# Tuning a minibinder against a Morganellaceae enzyme

The target is an aminotransferase class I/II-fold pyridoxal phosphate-dependent enzyme from Morganellaceae.

Target sequence: MTGIVREWLEQGEAEKLEQKKRRDAKARQKIVSRIFADLPHIAHPGGYFLWIPLPENVRCDAVISRLRAANIAVSPAESYAVTRDIPQAIRVAVSTLPYDDLESALMTVRDTIFYLMDL

Starting binder: PSYAYIQRRKRVMLAHLFEVAAAHFAASDEADEKGLTDEEKKKAENEAMLKVIEKYASDPSTGFTREELLELANKLFFQ

Folding the sequences together gives this model.
């Protein structure tokens, strides 16, 4: 009896946590949409990732290198050079920073892409 | 292959990937509206993406197989 009641309470806490995570992800994705309004991007409204295709003249390794120097880690899309014609892109996790720090980091990502695009 | 040809192929691939993602998001929103479990939601999302991928992979003018598009979408979005 006691173990069953505890399991029900723990399940209720897990459901509350999942709902809080979905609302948090949605809030973070609103920040993403605002910052990246002028750049193509793919993001899930309830998720914690952001996928940004790079302009044809912008190399993934250049973006990653500059962002790492600014203490921003983003993931490259894997290169399929053997499989041809794969767009370069970066993936950005948006889950861990406070909202103000996230906004600042995303603006830096955006500005880096714009800067490299215009070279 | 020429630079222009390669860039055109990349633009086509990007257009396909955006449509795959749109199908994923639509299925995700519908699953949430229906109150599906996380497992049912993931299945619906995958089926929606595969339907779009199969549409484009069956067109020989694209130059990509179903397996290539599925592998690419999984590596880019859903690893």

All structures and binding effects described here are computed, not measured.

## Step 1: F64L

The binder's loop residue Phe64 rests against target Arg84. Put simply, F64L is predicted to make the binder stick less tightly. No reliable bound pose emerges, perhaps because leucine lacks a flat ring to lay against arginine. The starting design remains the incumbent, the best so far and the base for the next mutation.

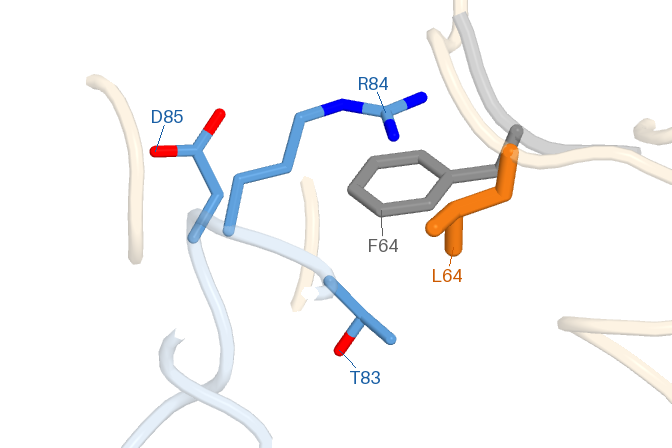
F64L overlaid on the incumbent's pose, with the old side chain gray, the new one orange, and target Thr83, Arg84 and Asp85 blue. Only one of the repeated predictions is pictured each time, with dashes for its possible hydrogen bonds; the text goes by what most predictions agree on, which may be fewer bonds.

## Step 2: F18S/H24N

In binder helix 1, Phe18 covers target Pro40, His41, Ile42 and Pro53, while His24 grazes target His44. Should F18S/H24N be made, recognition is predicted to deteriorate. The pose is uncertain. Serine would cover that largely nonpolar patch poorly, though either mutation could be responsible.

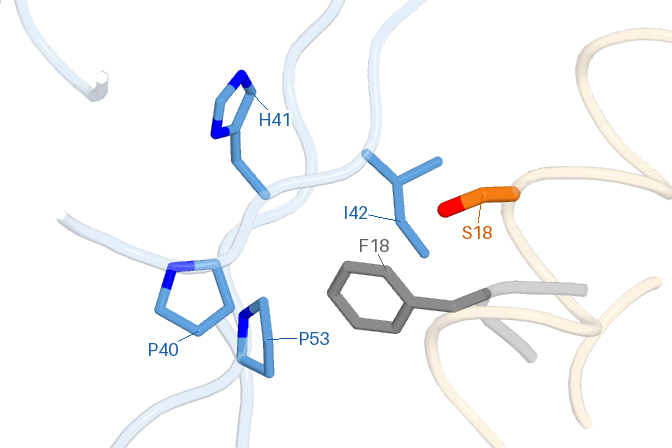
F18S beside target Pro40, His41, Ile42 and Pro53.

## Step 3: G63Q

The backbone of binder Gly63 hydrogen-bonds to target Arg84. G63Q is expected to weaken binding. The variant cannot be placed reliably; this loop may need a conformation that glycine adopts more easily.

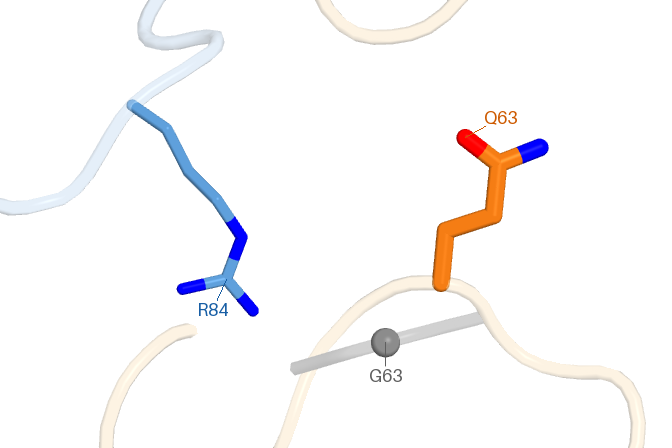
G63Q overlaid on the incumbent's pose, near target Arg84.

## Step 4: Y3W

Tyr3, early in binder helix 1, only brushes target Glu56. For Y3W, the model expects binding to fall. No clear pose results, and so slight a contact does not explain the loss.

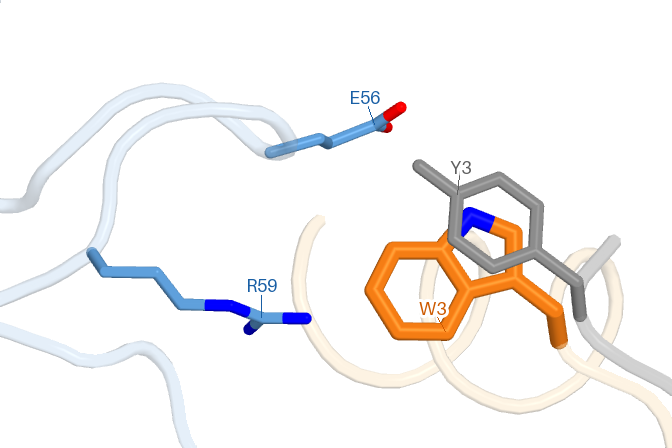
Y3W with target Glu56 and Arg59.

## Step 5: M13I/K42E

Binder Met13, in helix 1, leans on target Pro87; Lys42, in helix 2, has no lasting partner. In the M13I/K42E variant, the predicted hold is weaker. Its placement is unresolved, and the effect of branched isoleucine cannot be separated from that of the charge reversal.

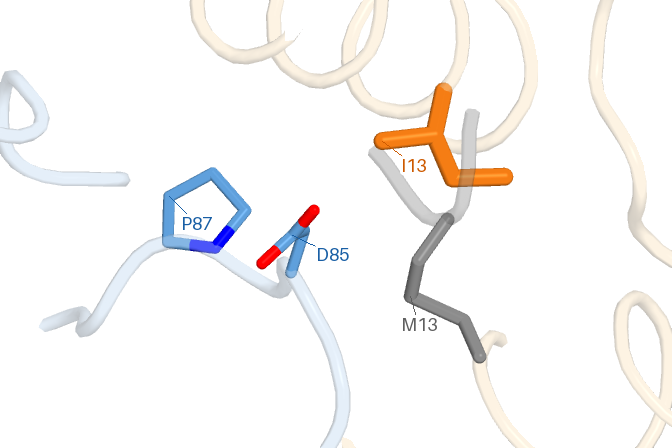
M13I near target Asp85 and Pro87.

## Step 6: R9Y

Arg9 of binder helix 1 lies against target Asp85 in a salt bridge. The R9Y form is predicted to grip less tightly. It has no dependable pose, plausibly because neutral tyrosine cannot maintain the charge pair.

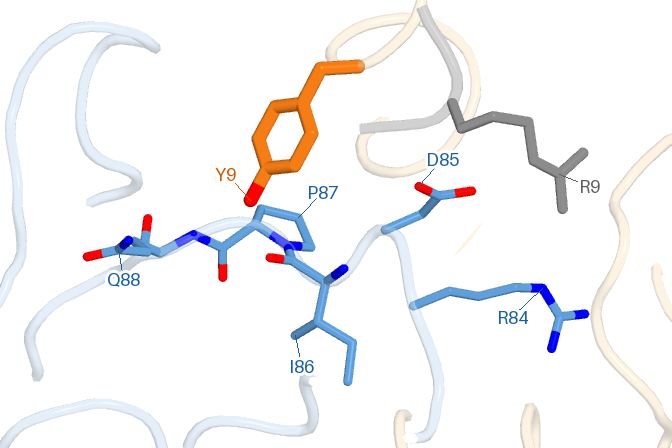
R9Y overlaid on the incumbent's pose, along target Arg84 through Gln88.

## Step 7: F77V

Phe77 in binder helix 3 nestles against target Ile42 and Trp51. Put simply, F77V loosens predicted binding. The bound arrangement is unclear, but valine may be too short to span both hydrophobic partners.

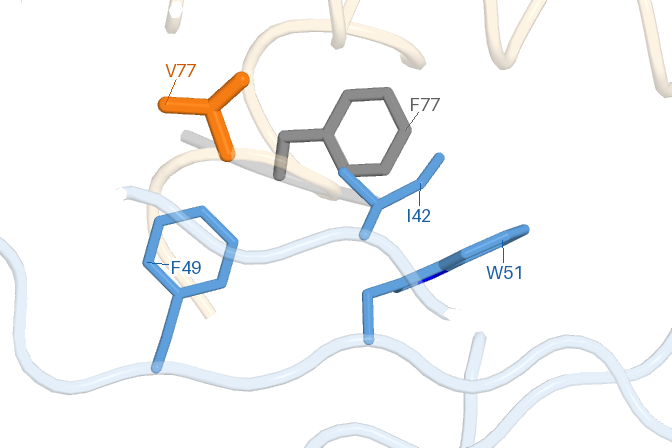
F77V overlaid on the incumbent's pose, with target Ile42, Phe49 and Trp51.

## Step 8: F77E

Glutamate now replaces the same binder ring beside target Ile42 and Trp51. Should F77E be made, recognition is expected to deteriorate. No convincing pose appears. As with valine, the ring is lost, and burying a charge probably adds a cost.

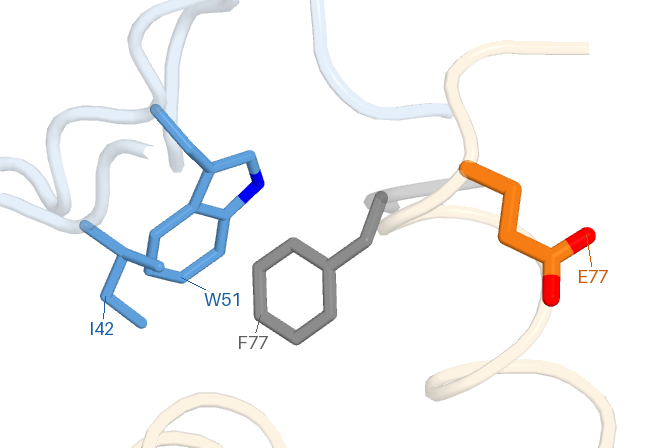
F77E overlaid on the incumbent's pose, with target Ile42 and Trp51.

## Step 9: K10R

Lys10 of binder helix 1 runs along target Asp85, Ile86 and Pro87. K10R is expected to weaken binding. The pose is unsettled even though the charge is preserved, suggesting that shape matters here.

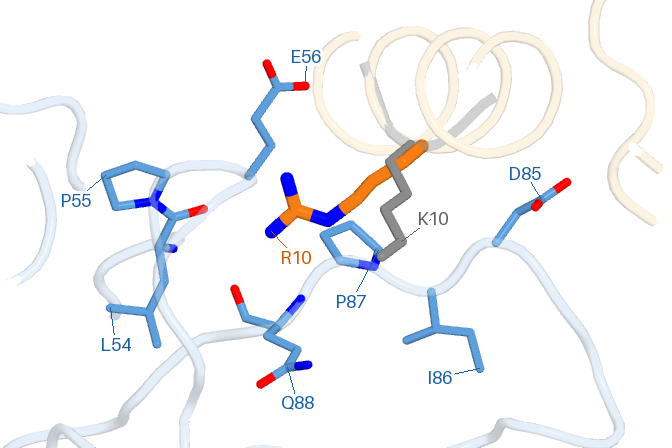
K10R overlaid on the incumbent's pose, near target Glu56, Asp85, Ile86 and Pro87.

## Step 10: S28A/E71R

Binder Ser28 (helix 1) skims target His44, and binder Glu71 (helix 3) skims target Tyr80. For S28A/E71R, the model expects binding to fall. There is no trustworthy pose, and these faint contacts offer little explanation.

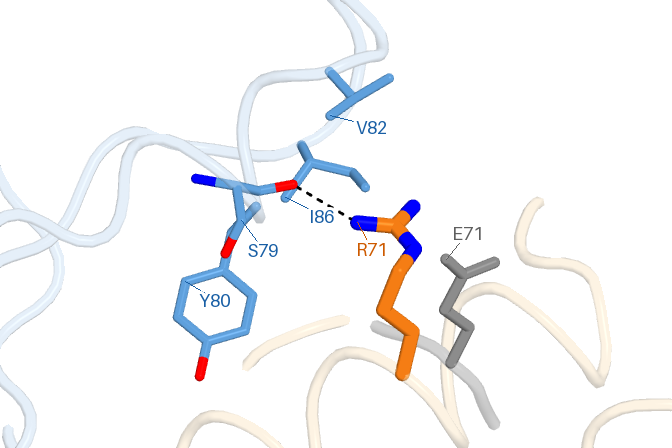
E71R among target Ser79, Tyr80, Val82 and Ile86.

## Step 11: E68Y

Glu68 in binder helix 3 forms a salt bridge with target Arg84. In the E68Y variant, the computed hold is weaker. The binder finds no definite position, possibly because that charge pair helps orient it.

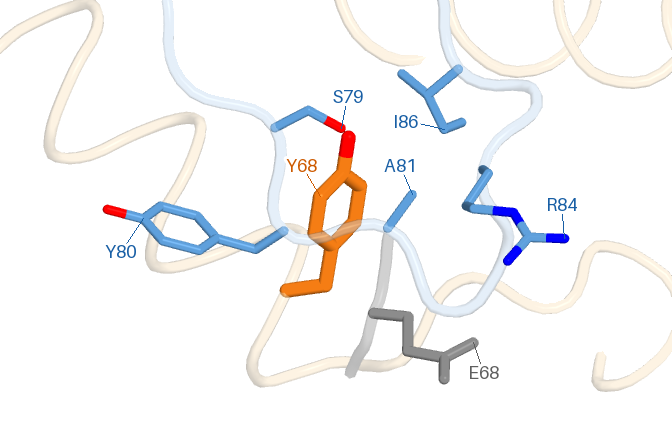
E68Y near target Tyr80, Arg84 and Ile86.

## Step 12: K10Q/F77Y

Binder Lys10 contacts target Asp85 through Pro87, and binder Phe77 meets target Ile42 and Trp51. The K10Q/F77Y form is predicted to grip less tightly. Its pose is doubtful. Losing a positive charge near aspartate or adding a hydroxyl at a nonpolar patch could each hurt.

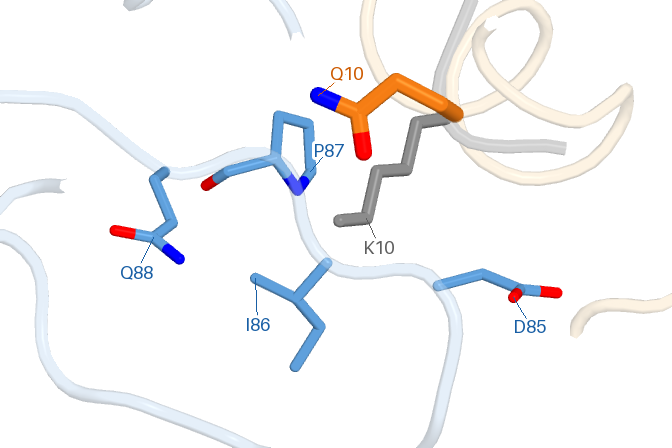
K10Q overlaid on the incumbent's pose, along target Asp85 through Gln88.

## Step 13: F64L/F77L

Two binder rings become leucine: Phe64, against target Arg84, and Phe77, against target Ile42 and Trp51. Put simply, F64L/F77L is predicted to stick less tightly. Again no firm pose emerges. F64L is unfavorable alone, so this says little about Leu77.

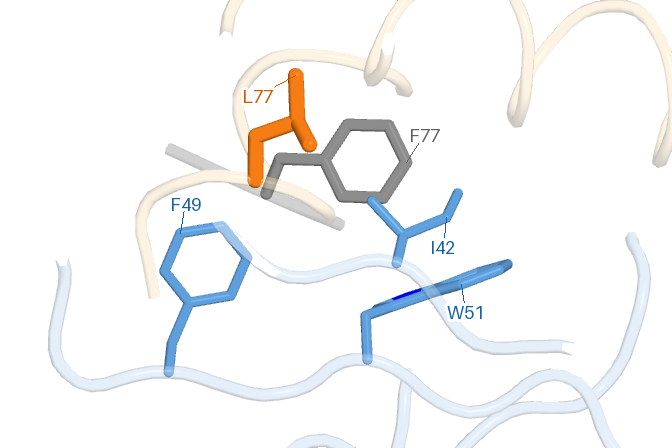
F77L overlaid on the incumbent's pose, with target Ile42, Phe49 and Trp51.

## Step 14: E71R

Binder Glu71, lightly touching target Tyr80, now changes alone. Should E71R be made, predicted recognition deteriorates. The pose is again unreliable, so the loss in step 10 need not involve S28A. That even peripheral mutations unsettle the complex suggests a marginal starting interface.

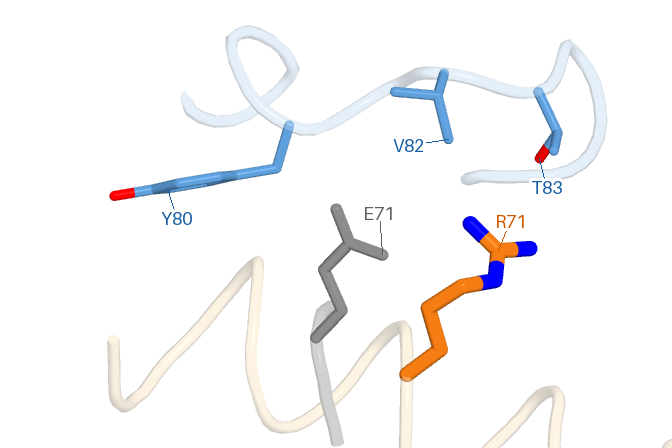
E71R beside target Tyr80, Val82 and Thr83.

## Step 15: F25W/K41Y

Phe25 in binder helix 1 lies across target Ile42 through Pro45; Lys41 in binder helix 2 makes no persistent contact. F25W/K41Y is expected to improve binding greatly, and becomes the incumbent.

The pose shifts. Trp25 keeps target His44 and Pro45, reaches Lys26, Gln29 and Lys30 on a target helix, and hydrogen-bonds to the backbone of target Ala43. Tyr41 settles against target Arg22. Binder Met13, Leu17 and His24 gain packing, while binder Phe18 and Ala21 lose some and Arg11 gives up its salt bridge to target Glu56. The two new aromatics probably broaden the interface, though neither can be credited alone.

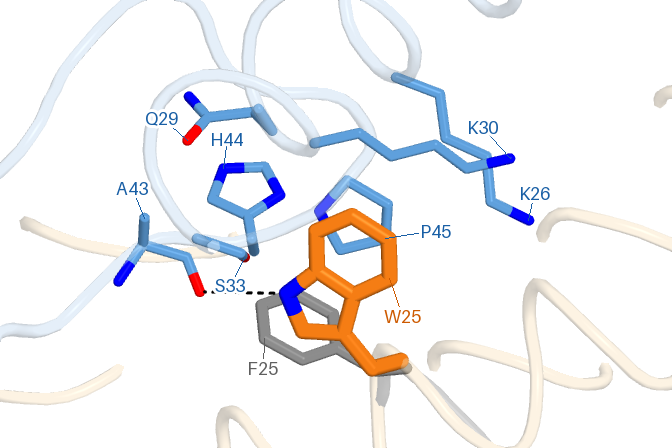
F25W with the old binder overlaid on the new pose, near target Lys26, Gln29, Lys30, Ala43, His44 and Pro45.

## Step 16: E71V

In this incumbent, binder Glu71 rests on target Tyr80. For E71V, the model expects binding to fall sharply. Valine contacts target Val82 instead. The backbone of binder Phe77 gains a hydrogen bond to target His44, but binder Ile6 and Met13 lose target Asp85 and Ile86. With arginine also disfavored, glutamate's charge or shape may matter, and it stays.

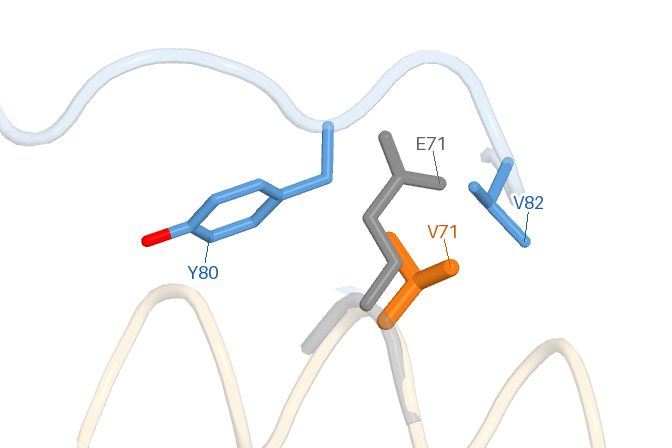
E71V with target Tyr80 and Val82.

## Step 17: R9V/L76K

Binder Arg9 now just grazes target Thr83. Leu76, in binder helix 3, presses on target Trp51 and hydrogen-bonds through its backbone to target His44. In the R9V/L76K variant, the predicted hold is far weaker. No credible pose remains. A charge in place of hydrophobic leucine is a plausible cause, but R9V may contribute.

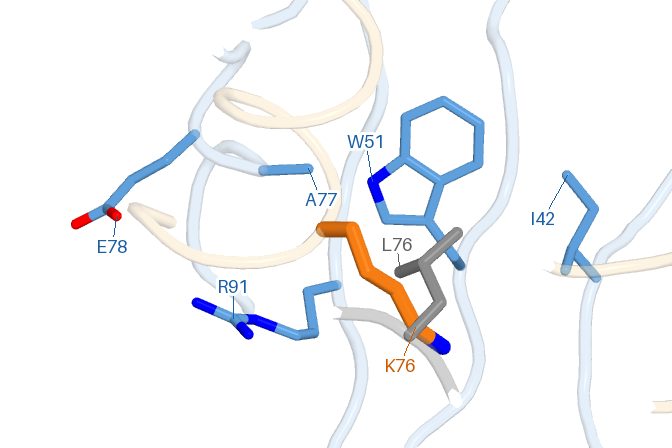
L76K overlaid on the incumbent's pose, near target Ile42, Trp51 and Arg91.

## Step 18: E45D

Glu45 in binder helix 2 scarcely reaches target Pro45. The E45D form is predicted to grip more tightly, and becomes the incumbent. Asp45 hydrogen-bonds to target His44, probably because the shorter side chain positions its carboxylate better. Binder Phe77 and Phe78 gain packing against target Ala43 and His44, respectively, although Phe18 leaves target His41 and Trp25 loses its hydrogen bond to target Ala43.

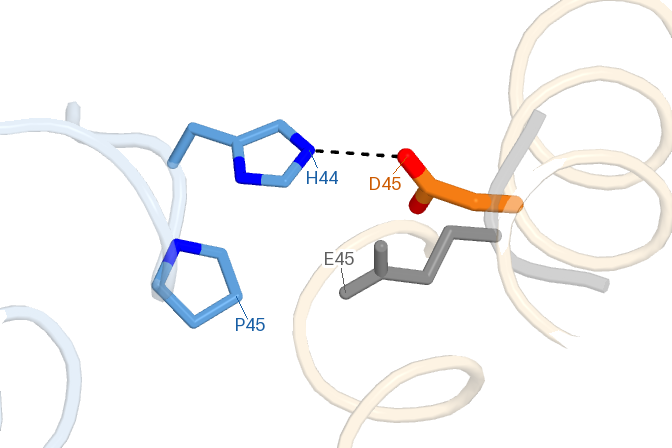
E45D beside target His44 and Pro45.

## Step 19: A21Q

Ala21 in binder helix 1 makes only glancing contact with target Ala43. Put simply, A21Q is predicted to make the binder stick more tightly, and it is kept. Gln21 lies against target Ile42 and hydrogen-bonds to the backbone of the flanking His41 and Ala43. Its amide likely satisfies polar groups that alanine cannot. Elsewhere, binder Leu72 gains target Ile86, the Gln79 backbone bonds to target Arg91, and Ile6 loses target Asp85.

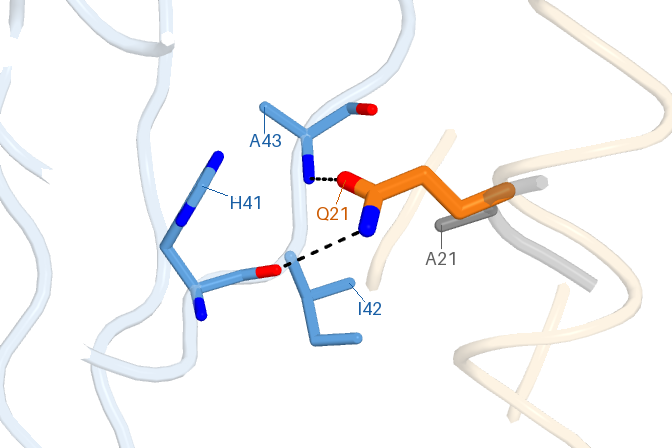
A21Q against target His41, Ile42 and Ala43.

## What this target wants from a binder

The best design carries A21Q/F25W/K41Y/E45D. It is predicted to bind far better than the start, with a confidently modelled interface.

Final binder: PSYAYIQRRKRVMLAHLFEVQAAHWAASDEADEKGLTDEEYKKADNEAMLKVIEKYASDPSTGFTREELLELANKLFFQ

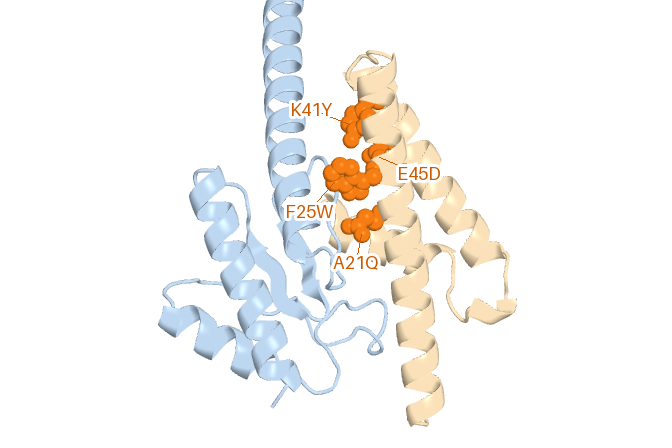
The final complex, with the target pale blue, the binder pale orange, and side chains changed from the start as orange spheres.

The predictions favor close coverage of the target loop from Pro40 to Pro45. Binder Leu17, Phe18, Phe77 and Phe78 supply hydrophobic packing, while Gln21, His24 and Asp45 supply hydrogen bonds, for which side-chain reach appears important. They also favor the aromatic pair Trp25 and Tyr41, tested only together, which contacts the neighboring target helix. There, acidic binder residues Asp29, Asp32 and Asp38 complement target Arg22 and Lys26.

Across the rest of the site, the favored design keeps hydrophobic Leu14 and Leu76 on target Trp51, Met13 and Leu72 on target Ile86, and basic Arg9 and Lys10 paired with target Asp85 and Glu56.

The predictions disfavor valine or glutamate at binder position 77, and arginine or valine at 71. Less directly, they argue against polar replacements for Phe18 and Leu76. Mutations at binder Tyr3, Arg9, Lys10, Gly63, Phe64 and Glu68 also fare worse, but these are tested singly only on the apparently fragile starting design, so they are cautions rather than firm rules.